# Side-chain changes in a minibinder against HPr

The target was the phosphocarrier protein HPr from Bacillota.

Target sequence: MITFQYTVKSHMGLHARPASDLSAMARTFSSTITVYSRQRSANVRRIVELMEINVGRNEILLFEIEGSDEQQAADELRRYCERRL

Starting binder sequence: SILLQNMFIDLFLVTLEKLYPGYPDYDELSMKEKIEVIKKLPVEEKKKSAIEAGKIIFEENPKLLKKFEEFVKKSPDLKEIAKEIAKIYENQ

All structures and binding effects described here were computed, not measured.

## 1. E60Y

E60Y was predicted to be very harmful. In the starting binder, this loop glutamate lay against target R46, I47 and V48 and hydrogen-bonded to the target backbone from I47 to E49. Tyrosine yielded no reliable model of the complex, perhaps because its bulky, neutral ring could not replace the carboxylate.

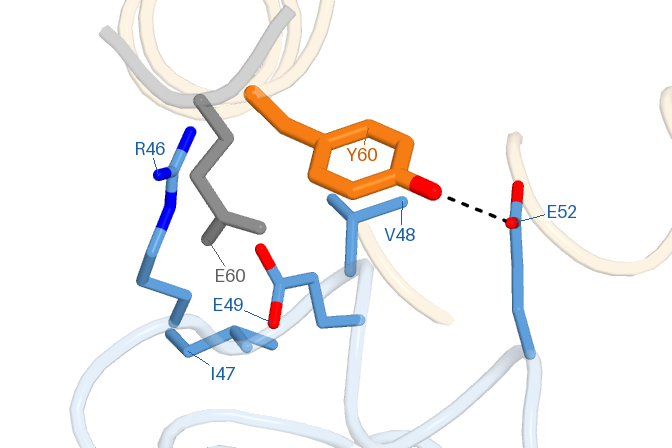
E60Y near target R46, I47, V48, E49 and E52, with the old side chain gray, the new one orange and target residues blue. Each close-up shows one of several predicted models, with close polar atoms joined by dashes; the description keeps to bonds found in a majority of the models.

## 2. I56L

I56L was computed to be favorable and became the working design. Both isomers rested against target I47, but binder L11 now also met target A16, I47 and M51. Leucine's different branching may have improved the hydrophobic fit, outweighing contacts lost by binder D25 and E60.

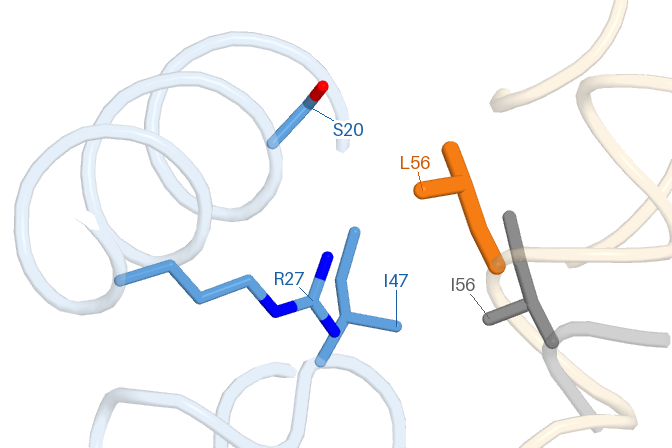
I56L beside target S20, R27 and I47.

## 3. D25E

The predicted effect of D25E was positive, and the change was kept. Aspartate had formed a salt bridge with target R17. Glutamate preserved it, lay along that arginine and also bridged to target R84, suggesting that the extra methylene gave useful reach.

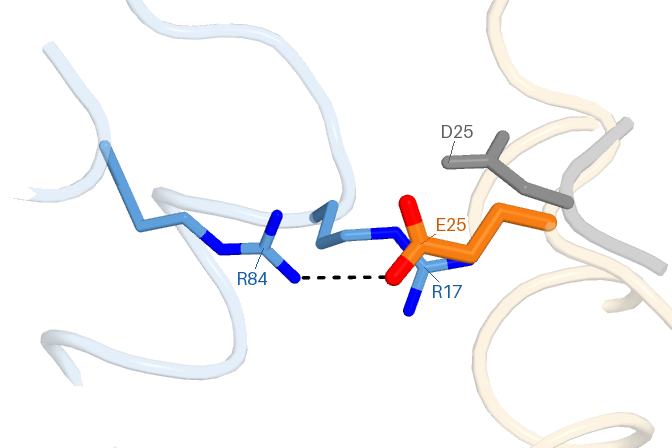
D25E with target R17 and R84.

## 4. D10L

D10L was computed to be strongly unfavorable. The aspartate, on the binder's first helix, had only grazed target A16, yet the leucine variant could not be placed confidently on the target. So slight a contact did not explain the result.

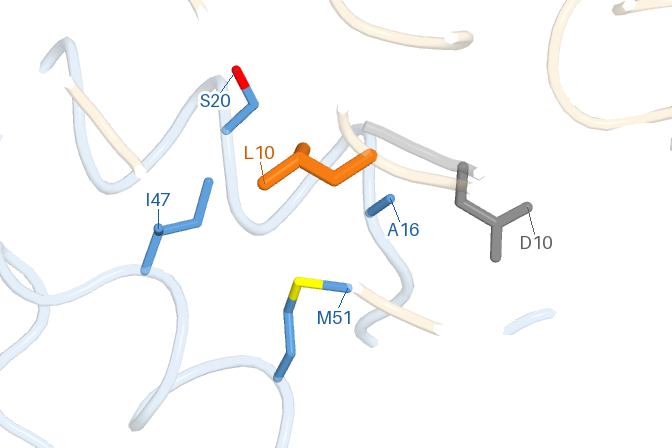
D10L near target A16, S20, I47 and M51.

## 5. E25Q and E28R

Together, E25Q and E28R had a large negative predicted effect. Glutamine still touched target R17 but lacked the salt bridges to it and target R84. Arginine lost the hydrogen bond to target H11 and only brushed target M12. Either change could have been responsible.

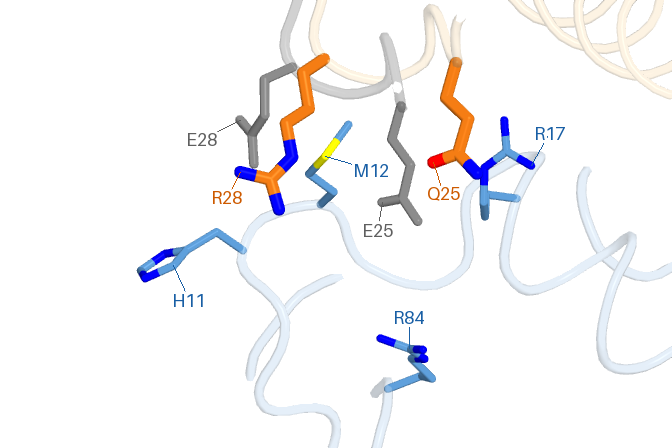
E25Q and E28R with target H11, M12, R17 and R84.

## 6. K18Y and D27W

Combining K18Y with D27W was predicted to be very harmful. Tyrosine hydrogen-bonded to target S20 and D21 but lacked lysine's salt bridge to the latter. Tryptophan touched only target R17, giving up aspartate's salt bridge there and its contacts with target M12 and H15. Losses at both sites may have contributed.

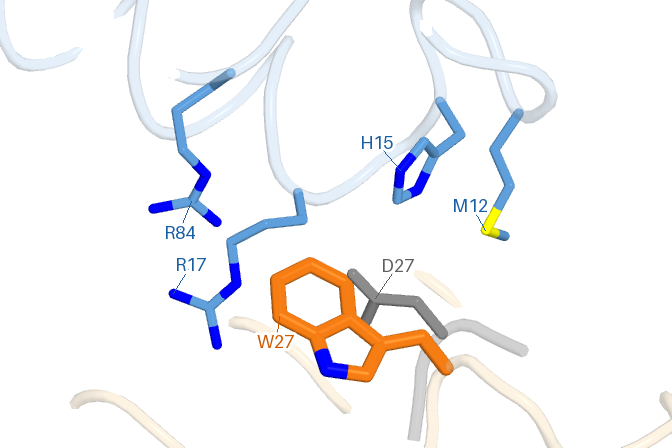
D27W near target M12, H15, R17 and R84.

## 7. K18R and D27M

K18R with D27M was predicted to be harmless, without clear benefit, and the working design stayed unchanged. Arginine retained lysine's bonds to target S20 and D21, although it approached the like-charged target R17. Methionine lost aspartate's polar bonds but stayed against target M12 and H15, which may have sufficed in this pairing.

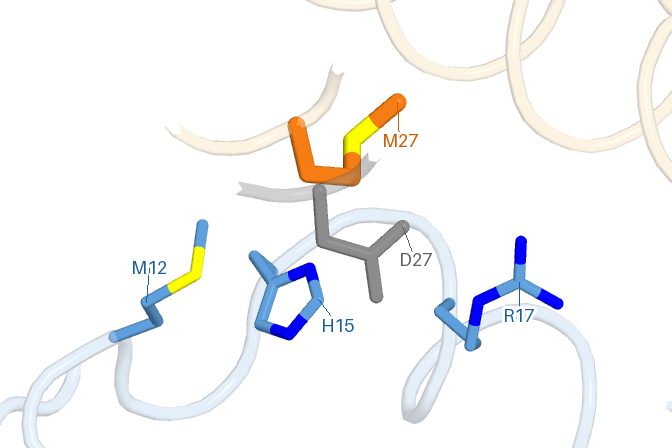
D27M beside target M12, H15 and R17.

## 8. E17H and E59T

The pair E17H and E59T was predicted to be helpful, and both entered the working design. Histidine gave up a salt bridge to target R17, while threonine gave up one to target R27 but remained in contact. Binder E25 gained a backbone hydrogen bond with target R17. That bond may have helped, but the contacts did not clearly explain the gain, and neither change was tested alone.

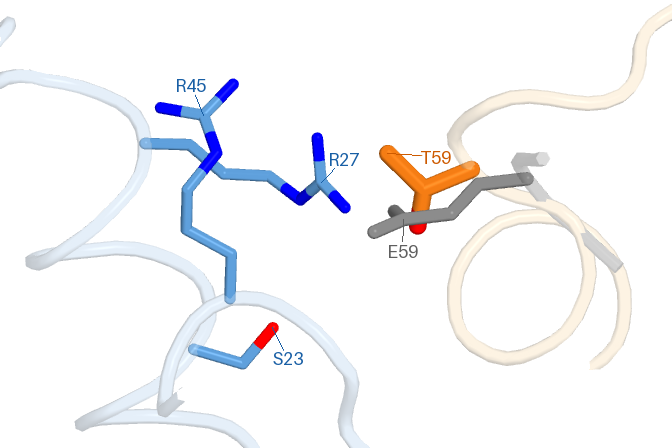
E59T with target S23, R27 and R45.

## 9. E25Y

E25Y was computed to be highly unfavorable. Tyrosine lay against target R17 without glutamate's salt bridge or backbone hydrogen bond, and binder D27 lost its hydrogen bond to target H15. The ring may have disturbed the fit of the surrounding loop.

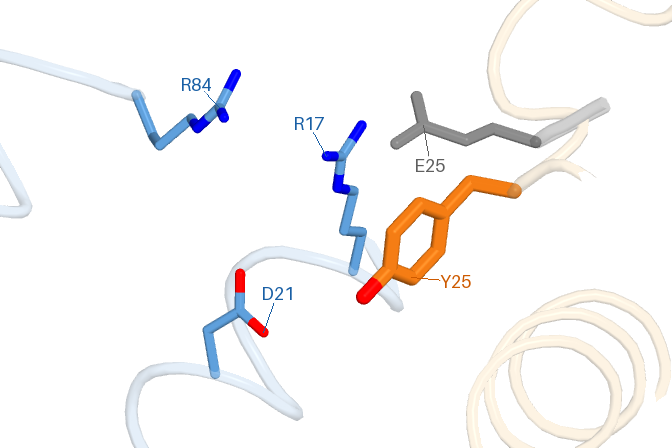
E25Y near target R17, D21 and R84.

## 10. K18T and Y89W

The predicted effect of K18T with Y89W was strongly negative. Threonine, probably too short, lost lysine's bonds to target S20 and D21. Tryptophan did not maintain tyrosine's contact with target V48. The cost could not be divided between them.

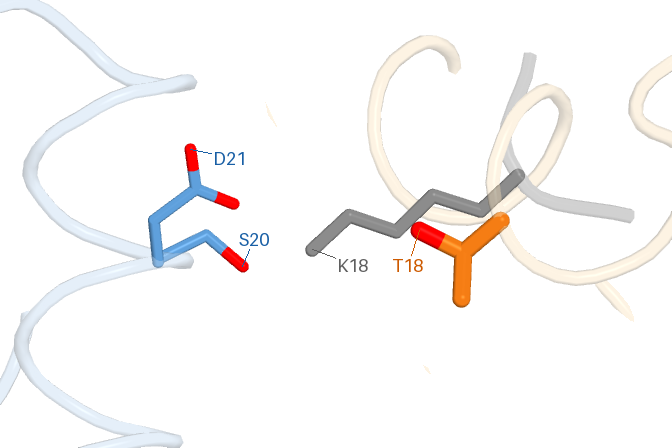
K18T with target S20 and D21.

## 11. M7I

M7I was predicted to be very harmful. Isoleucine kept methionine's contacts with target M51 and E52 and added target V48. However, binder L4 and L11 parted from target V48 and A16, respectively, and binder K18 lost its salt bridge. A rigid, β-branched side chain may have altered how the first helix sat.

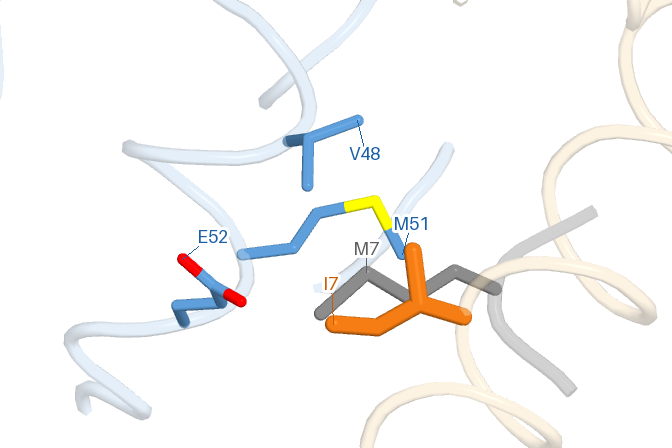
M7I beside target V48, M51 and E52.

## 12. E25D

The reversion E25D was computed to be unfavorable. Aspartate kept the salt bridge to target R17 but lost the close packing and backbone hydrogen bond, even as binder H17 gained contacts with that arginine. As in variant 3, length appeared to matter when charge was equal.

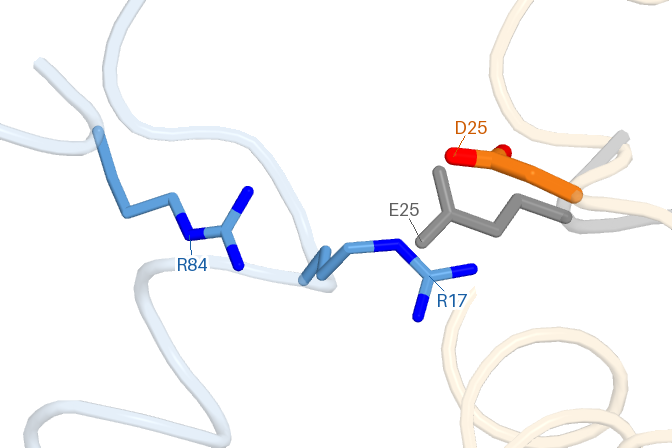
E25D with target R17 and R84.

## 13. E60S

E60S had a large negative predicted effect. In the working design, this glutamate now formed a salt bridge with target R27. Serine instead touched target V48 and hydrogen-bonded to its backbone, while binder L4, M7 and L11 lost contacts. A short, neutral side chain apparently could not anchor the loop equivalently.

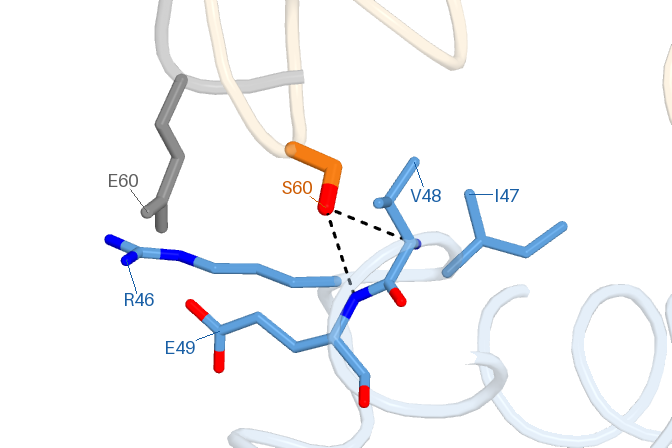
E60S near target R46, I47, V48 and E49, with the old binder superimposed on the new pose.

## 14. Y89V

Y89V was predicted to be harmful. Tyrosine had reached target V48 from the binder's fifth helix, whereas valine made no lasting contact. Binder L4 and I57 also left target V48, suggesting that a suitably sized ring supported this hydrophobic cluster.

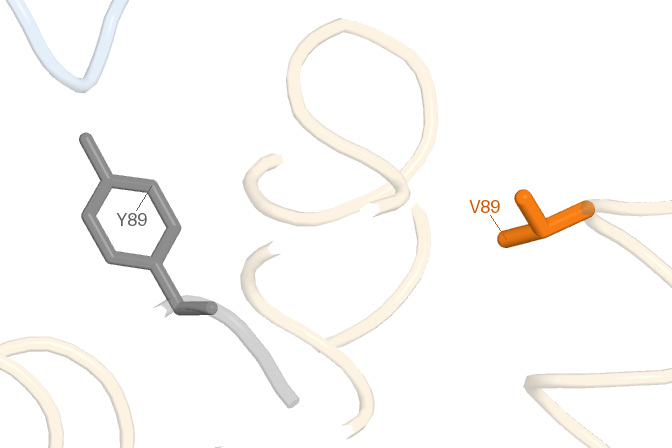
Y89V, with the old binder superimposed on the new pose.

## 15. D10F

D10F was computed to be strongly unfavorable. Phenylalanine reached target M51, which aspartate had not, but binder E25 lost its backbone hydrogen bond with target R17 and binder E28 left target M12. Together with D10L, this suggested that hydrophobic bulk was poorly accommodated here.

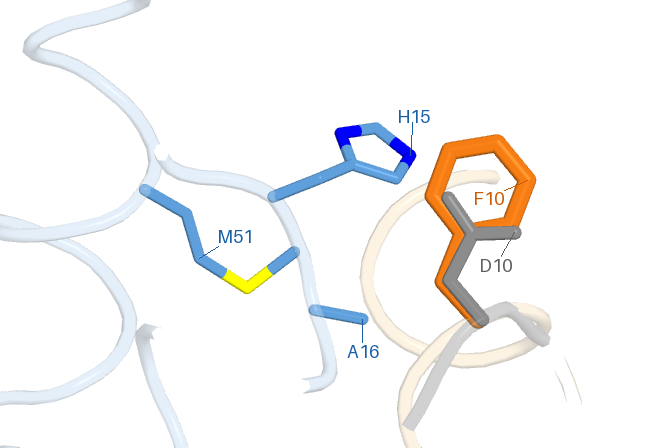
D10F near target H15, A16 and M51.

## 16. V14Y

For V14Y, the predicted effect was strongly negative. Tyrosine retained valine's contacts with target A16 and R17 and extended to target S20. Binder K18 lost its bonds to target S20 and D21, plausibly because the ring crowded it out.

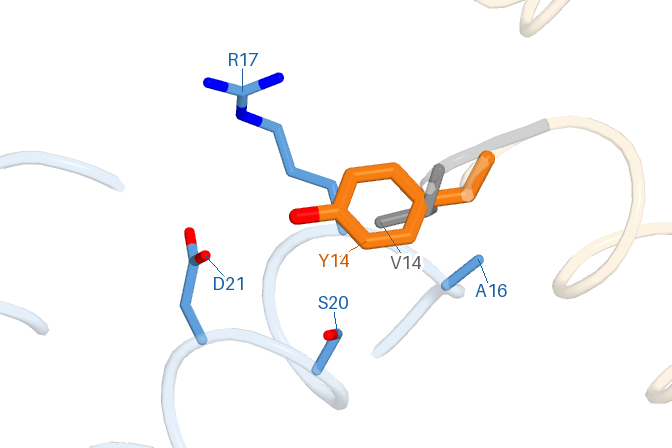
V14Y with target A16, R17, S20 and D21.

## 17. E25N and Y89F

E25N with Y89F was computed to be roughly neutral and was not adopted. Phenylalanine preserved the contact with target V48, suggesting that tyrosine's hydroxyl was dispensable. Asparagine only skimmed target R17, and the contacts did not explain why losing glutamate's bonds was tolerated in this pair.

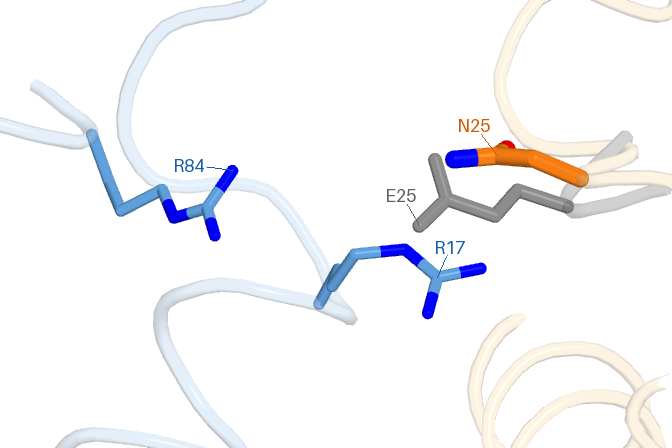
E25N near target R17 and R84.

## 18. E60L

E60L was predicted to be very harmful. Leucine could not supply glutamate's salt bridge to target R27, and no dependable binding pose emerged. With the tyrosine and serine variants, this pointed to a need for the carboxylate.

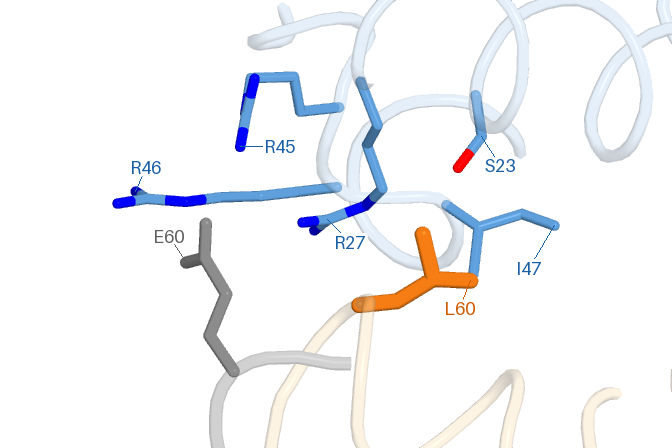
E60L near target S23, R27, R45, R46 and I47, with the variant superimposed on the earlier design's pose.

## 19. E25S

E25S was computed to be highly unfavorable. Serine kept none of glutamate's interactions with target R17, the binder shifted, and binder L11 separated from target A16 and I47. The change in the loop appeared to spread to the hydrophobic center of the interface.

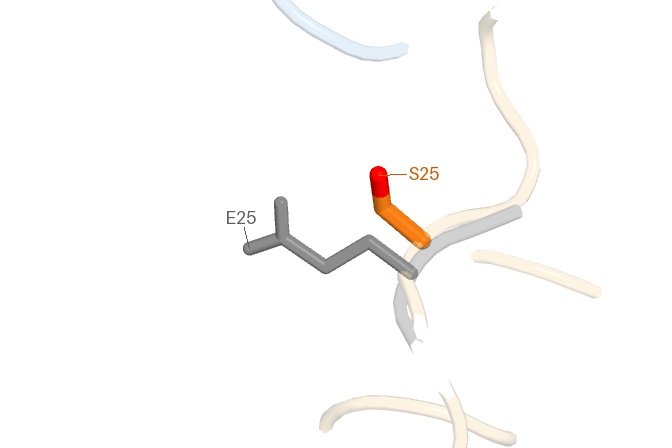
E25S, with the old binder superimposed on the new pose.

## Final design and target preferences

The best design was variant 8, which carried E17H, D25E, I56L and E59T and was computed to be far more favorable than the start.

Final binder sequence: SILLQNMFIDLFLVTLHKLYPGYPEYDELSMKEKIEVIKKLPVEEKKKSAIEAGKLIFTENPKLLKKFEEFVKKSPDLKEIAKEIAKIYENQ

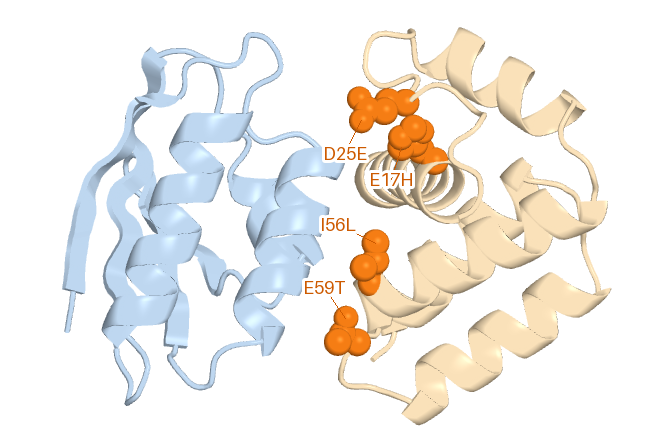
The final complex, with the target pale blue, the binder pale orange and side chains that differ from the start as orange spheres.

The predictions favored a close hydrophobic fit over target A16, I47, V48 and M51, supplied by binder L4, M7, L11, V14, L56, I57 and Y89. Shape mattered within this group: methionine was preferred to isoleucine at 7, valine to tyrosine at 14, and leucine to isoleucine at 56. Tyrosine, or possibly phenylalanine, suited binder position 89.

Around this patch, the predictions favored long side chains complementary to the target's charges: binder E60 for target R27, binder E25 for target R17, and lysine or possibly arginine at binder position 18 for target D21. Binder D27 and E28 covered the target loop bearing H11, M12 and H15. Not every salt bridge was needed, since binder H17 and T59 together outperformed the original glutamates, and binder N25 and M27 were each tolerated alongside another change.

The predictions argued against replacing binder E60, placing large hydrophobic residues at binder position 10, or using aspartate, serine or tyrosine at binder position 25. They also disfavored changes on the first helix that added a local contact at the expense of established ones elsewhere.